Biochemist: The target is an anti-sigma factor antagonist from Leptolyngbyaceae: MTTMQTFYPKRILSSSTTGDLLDGITRSLEAGIANILVDFQHVMFMDSTGLSALVVALKRVRAVNGRLALCHLNGQAYMVLEHSGLDKVFEIYEAPEGFDRALANSPGEPLAK

The starting binder is a nanobody, numbered sequentially along its chain: QVQLQESGGGVVGPGGSLRLACAFSGRTSDIDAIAWFRQTPGEERDFVAAIIIGIDITSYGDFVEGRFTITRDNAKNTVNLQMNFLKPEDTADYYCAAINLGSGGFGYDYWGQGTQVTVSS

Where do they meet?

Structural biologist: All the structures and binding effects here are computed predictions, with no measurement behind them. The site is mostly helical, spanning parts of target F45 to R62 and Q76 to V89. In the binder's CDR2, I52, I55 and I57 cover a patch including target V55, L58 and V89. CDR3 lies along target S48, S52 and V56 and reaches S84. Binder D32 and D62 form salt bridges with target K59 and K88, respectively.

Biochemist: Does the A50→Q mutant hold the target as well as the starting design?

Structural biologist: No, it is predicted to hold far less well. A50 in CDR2 only grazes target L86, and with glutamine there is no reliable bound arrangement. A longer, polar side chain probably fits badly beside that leucine.

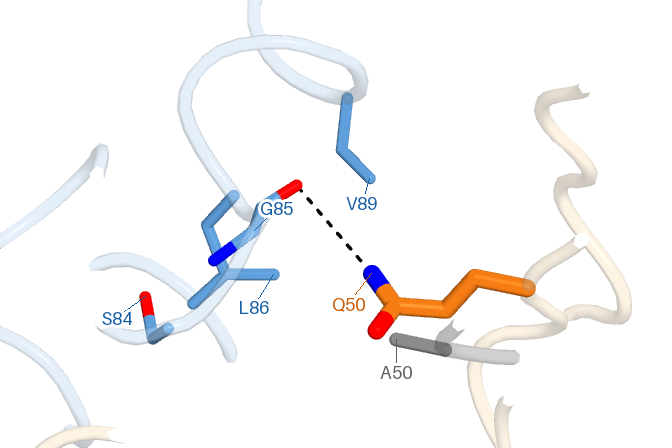
A50→Q with target S84, G85, L86 and V89, the old side chain in gray, the new in orange and target residues in blue. Only one of the repeated predictions is pictured each time, with dashes for its possible hydrogen bonds; the text follows the consensus of the predictions, so the two can differ.

Biochemist: Should S59→R + Y108→F bind worse than the best design so far?

Structural biologist: Yes, far worse by prediction. Binder S59 and Y108 hydrogen-bond to the target backbone at G85 and S84, respectively. Both hydroxyls disappear, and the mutant cannot be placed with confidence. Arginine might also be repelled by target K88.

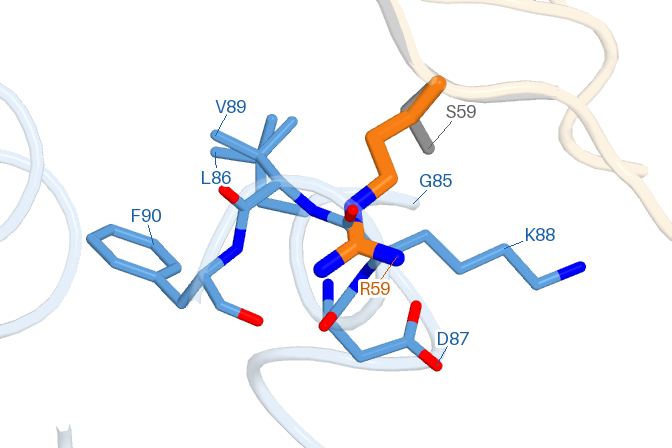
S59→R, laid onto the earlier design's pose, with target G85 through F90.

Biochemist: Claim: I57→W + I99→D makes a better binder. Agree or disagree?

Structural biologist: Disagree; modelled binding is far worse. Binder I57 rests against target V89, and I99 against target S52. The new contacts are uncertain, but tryptophan could crowd its neighbours, and burying a charged aspartate is usually costly.

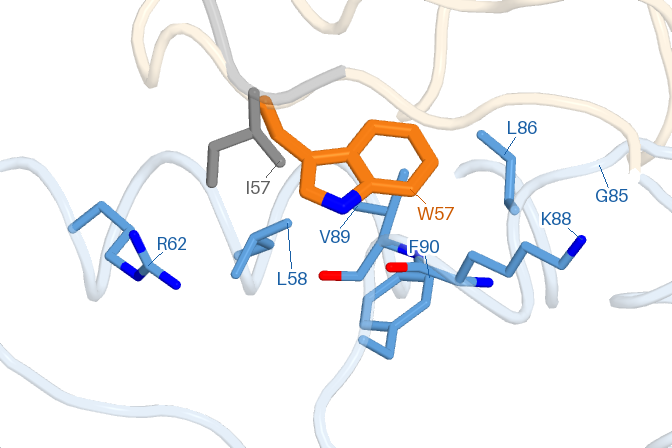
I57→W, laid onto the earlier design's pose, with target residues including L58, R62 and V89.

Biochemist: Does L101→I + Y108→S hold on as well as before?

Structural biologist: No, its predicted grip is far weaker. Binder L101 originally contacts target V56, while Y108 lies against target S84 and bonds to its backbone. No convincing complex emerges. Serine keeps a hydroxyl but probably lacks the reach, and isoleucine's different branching may contribute too.

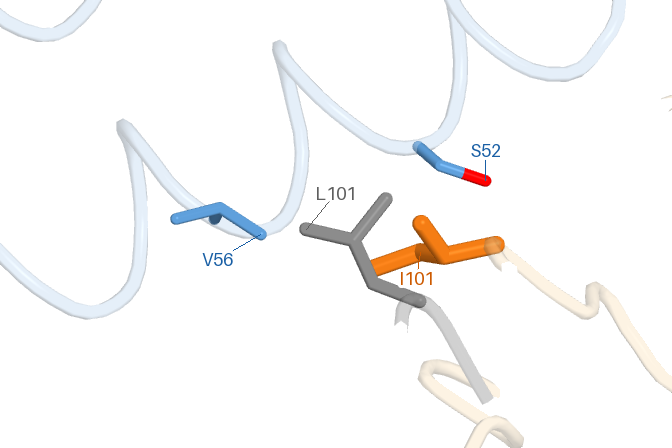
L101→I with target S52 and V56.

Biochemist: In deciding what to keep, should we expect weaker binding from S59→F + Y108→W?

Structural biologist: Yes, much weaker in the prediction, with no dependable placement. Again the binder loses the hydroxyls that bond to the target backbone at G85 and S84, and the larger rings may be hard to accommodate there.

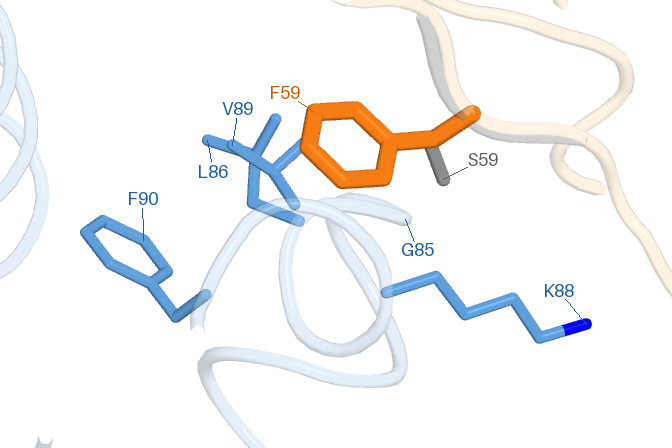
S59→F, laid onto the earlier design's pose, with target residues including G85, K88 and V89.

Biochemist: Suppose I claim that I52→L + F106→L binds better. Do you agree?

Structural biologist: I disagree; it is computed to bind far worse. Binder I52 nestles among target V55, K59 and V89, whereas F106 only brushes target D47, S48 and T49. The mutant's position is unresolved. I suspect isoleucine's shape matters, though the edits are not separated. The starting design remains the best so far.

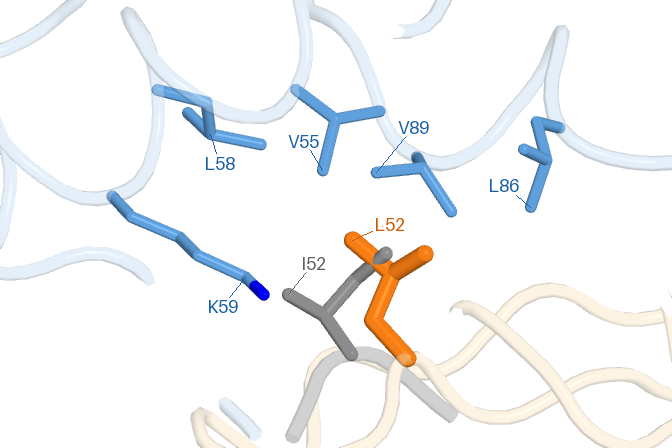
I52→L with target V55, L58, K59, L86 and V89.

Biochemist: Does A33→V + L101→Y still hold the target as well?

Structural biologist: Yes, and it is predicted to hold far better. A33 in CDR1 has no lasting contact, but valine reaches target V55. In CDR3, L101 meets target V56, while tyrosine spreads across target L22, S52, A53 and V56 and hydrogen-bonds to T18. Either edit could help by covering more surface. Both carry forward in the best design so far.

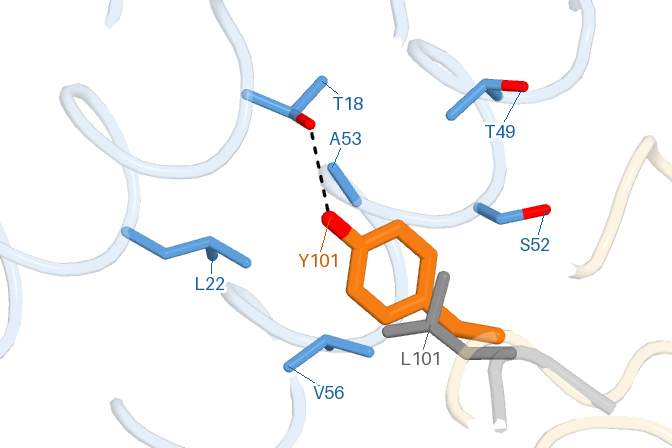
L101→Y with target T18, L22, T49, S52, A53 and V56.

Biochemist: Should I31→E + Y101→T bind worse than that design?

Structural biologist: Yes, predicted binding is worse. Binder I31 skims target K59, and glutamate finds no steady partner. Threonine keeps none of the tyrosine's contacts, and binder I52 also loses target V89. Which change matters most is unclear.

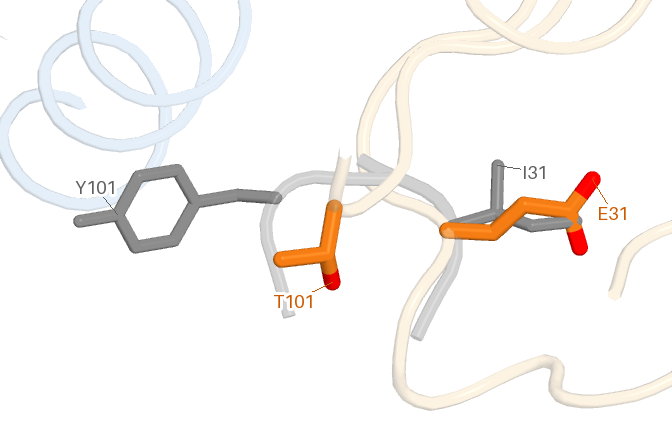
I31→E + Y101→T, with the old binder laid onto the new pose and no target residue close enough to draw.

Biochemist: Claim: D32→R + I52→F improves on the best design so far. Agree?

Structural biologist: Disagree; it is expected to bind far worse, and has no trustworthy bound structure. Binder D32 pairs with target K59, so arginine would turn attraction into repulsion. Phenylalanine may also be too bulky for the space among target V55, K59 and V89.

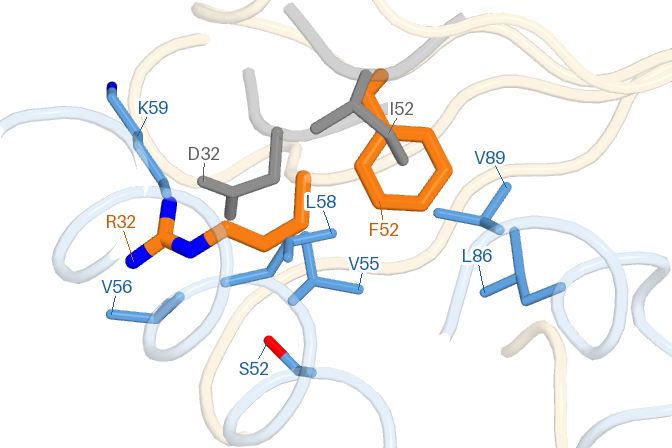
D32→R + I52→F with target residues including V55, V56, K59 and V89.

Biochemist: Does Y101→P alone hold on as well as before?

Structural biologist: Yes, about as well in the prediction. Proline retains only the contact with target S52, and binder I57 loses target V89. The tyrosine's broad contacts therefore seem dispensable, hinting that binder V33 matters to the earlier gain. With no improvement, Y101 stays.

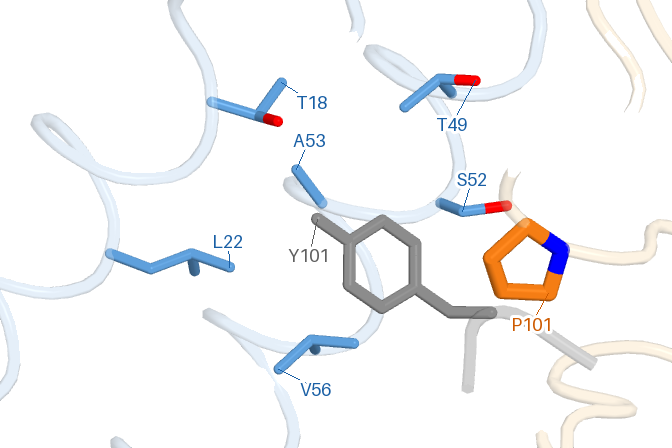
Y101→P with target T18, L22, T49, S52, A53 and V56.

Biochemist: Should Y108→F on its own bind worse?

Structural biologist: Yes, it is modelled as worse. The ring still lies against target S84, but the hydrogen bond to that residue's backbone is gone. Since only the hydroxyl is removed, this is good reason to think the bond matters.

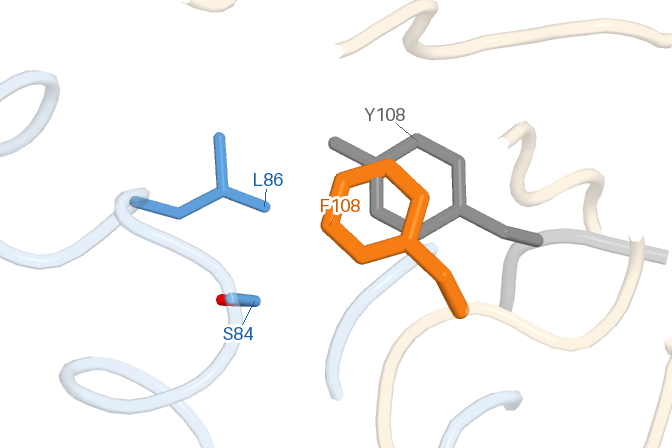
Y108→F with target S84 and L86.

Biochemist: Claim: I99→L is a better binder. Agree or disagree?

Structural biologist: Agree, predicted binding improves. Isoleucine at this CDR3 position touches target S52; leucine also reaches target S48 and L51. Moving the branch farther from the backbone apparently fits the same nonpolar bulk more snugly against the helix. L99 joins the best design so far.

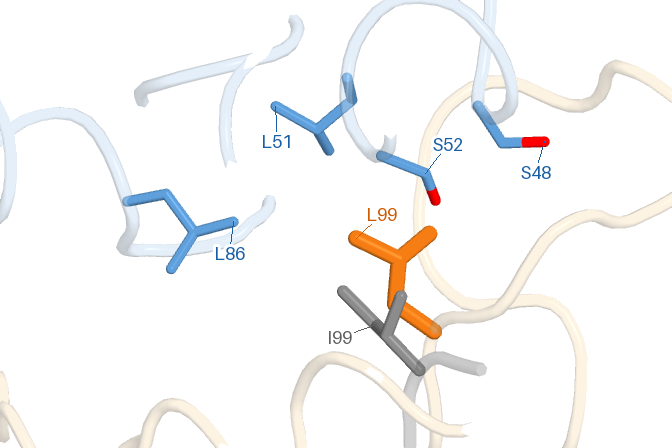
I99→L with target S48, L51, S52 and L86.

Biochemist: Does I53→L + Y101→P hold as well as that design?

Structural biologist: Yes, the computed binding is about equal. Binder residue 53 bonds to target K59 through its backbone, which leucine does too. Y101, now resting on target S52 and V56, gives way to a proline that just grazes S52. Neither edit is kept.

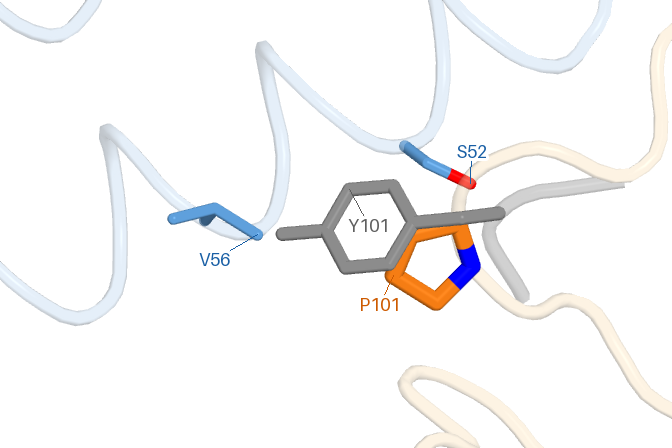
Y101→P with target S52 and V56.

Biochemist: Would you expect D32→L + F106→L to bind worse?

Structural biologist: No, it is predicted to bind better. Binder residue 32 trades its salt bridge with target K59 for packing against target S52 and V56. Binder F106 by now contacts target F45 and V80, and leucine keeps F45.

Elsewhere, the backbones of binder G102 and S103 gain hydrogen bonds to target S52 and S48, and binder S59 meets target K88. Binder Y101 loses its packing against target S52, and D109 its bond to target S48. Nonpolar packing and a resettled CDR3 may outweigh the losses, but neither edit can take sole credit. Both carry forward.

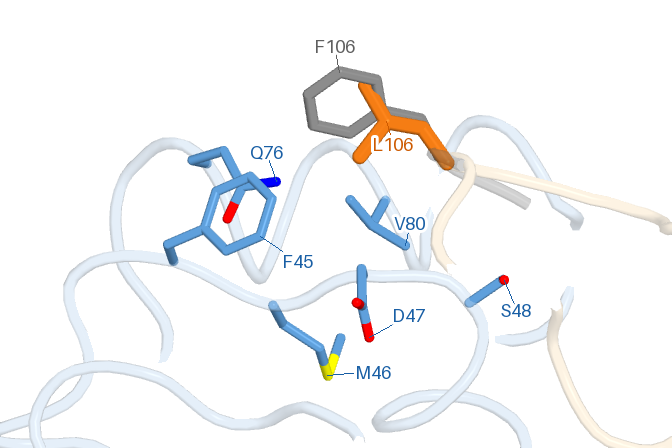
F106→L with target F45, M46, D47, S48, Q76 and V80.

Biochemist: Claim: S103→L beats the best design so far. Agree?

Structural biologist: Disagree; the prediction is about equal. This CDR3 residue bonds to target S48 through its backbone before and after, which probably explains the tolerance. Binder Y101 gains contact with target V56, to no clear benefit, so S103 stays.

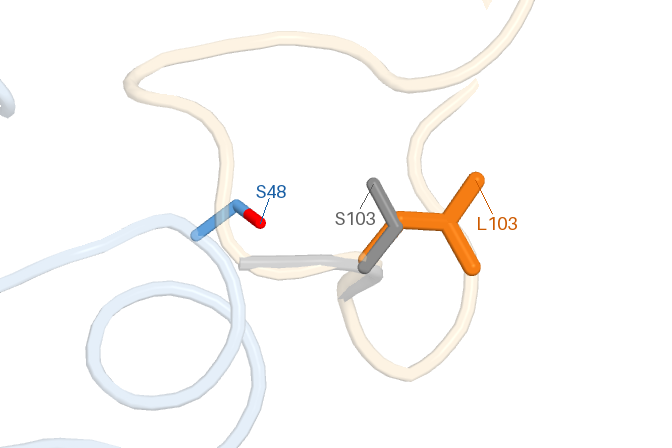
S103→L with target S48.

Biochemist: Does I52→H + G107→N still hold on as well?

Structural biologist: No, its modelled hold is far weaker, with no credible placement. Histidine brings a polar ring where isoleucine fits among target V55, K59 and V89. Binder G107 hardly meets target S48, but replacing glycine could distort CDR3. Either might be responsible.

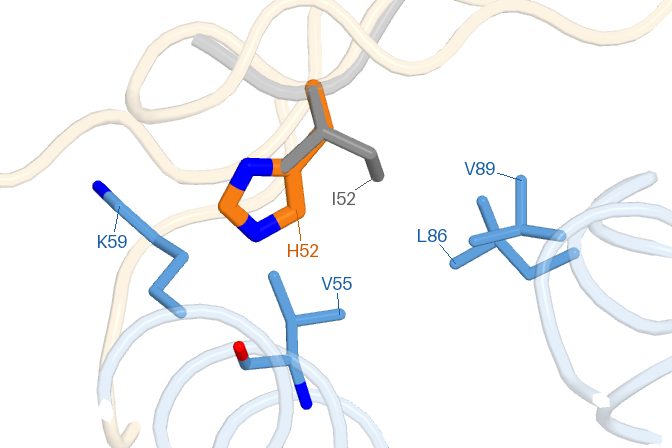
I52→H, laid onto the earlier design's pose, with target V55, K59, L86 and V89.

Biochemist: Should I53→L + Y101→P bind worse on the present background?

Structural biologist: No, it is predicted to be about the same. The backbone bond to target K59 persists, and both tyrosine and proline merely skim target S52. Binder L32 gains target V55, while binder G102 and S103 lose their bonds to target S52 and S48. The edits are not retained.

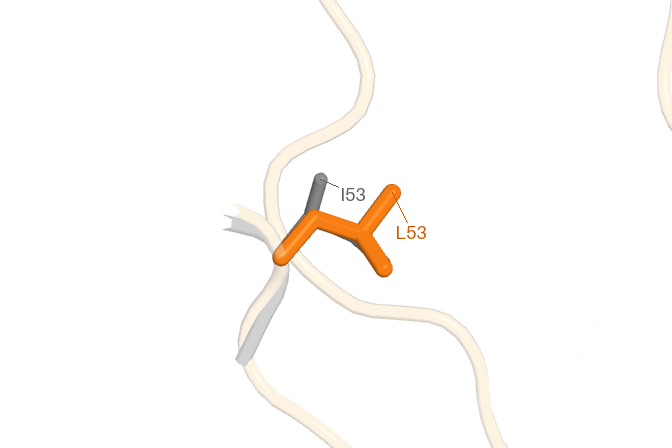
I53→L, with no target residue close enough to draw.

Biochemist: Claim: I53→L + N100→D binds better. Agree or disagree?

Structural biologist: Disagree; expected binding is about equal. Leucine again preserves the bond to target K59. Binder residue 100 loses its backbone bond to target S52, as does G102, while binder D109 regains a bond to target S48. CDR3 seems able to exchange some polar contacts at little cost. Neither edit carries forward.

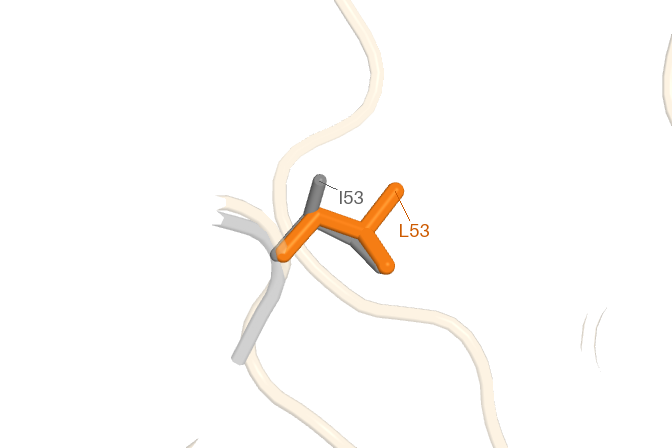
I53→L, with no target residue near enough to be shown.

Biochemist: Which design is best overall?

Structural biologist: The one carrying D32→L + A33→V + I99→L + L101→Y + F106→L. It has a confidently modelled interface and is predicted to bind far better than the start: QVQLQESGGGVVGPGGSLRLACAFSGRTSDILVIAWFRQTPGEERDFVAAIIIGIDITSYGDFVEGRFTITRDNAKNTVNLQMNFLKPEDTADYYCAALNYGSGGLGYDYWGQGTQVTVSS

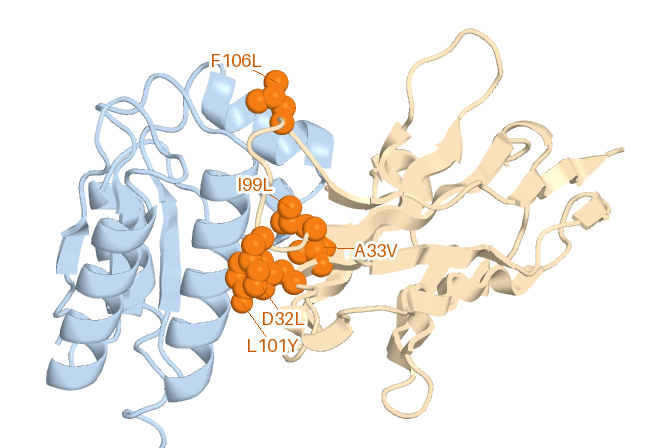
The final complex, with the target pale blue, the binder pale orange and side chains that differ from the start as orange spheres.

Biochemist: So what does this target want from a binder?

Structural biologist: The predictions favor moderately sized nonpolar side chains against the target helix from L51 to K59. Leucine at binder position 99 is the clearest case; L32 and V33 fit the pattern, although each arrives with another edit. Binder I52, I55 and I57 extend that surface toward target V89. Keeping I52 looks prudent, since every mutant replacing it fares far worse, though always with a second edit.

Around target S84 and G85, the predictions favor hydroxyls that reach the backbone: tyrosine at binder 108 and, less certainly, serine at 59. Framework F37 and F47 pack alongside, and binder D62 pairs with target K88. Binder L106 meets target F45, while the CDR3 backbone bonds to target S48, T49 and S52. Binder positions 53 and 103, which bond through their backbones, tolerate leucine, and 101 tolerates proline.

Avoid glutamine in place of the binder's small A50, and avoid removing the Y108 hydroxyl. The paired edits also suggest caution with arginine at 32, aspartate at 99 and bulky replacements at 57 or 59.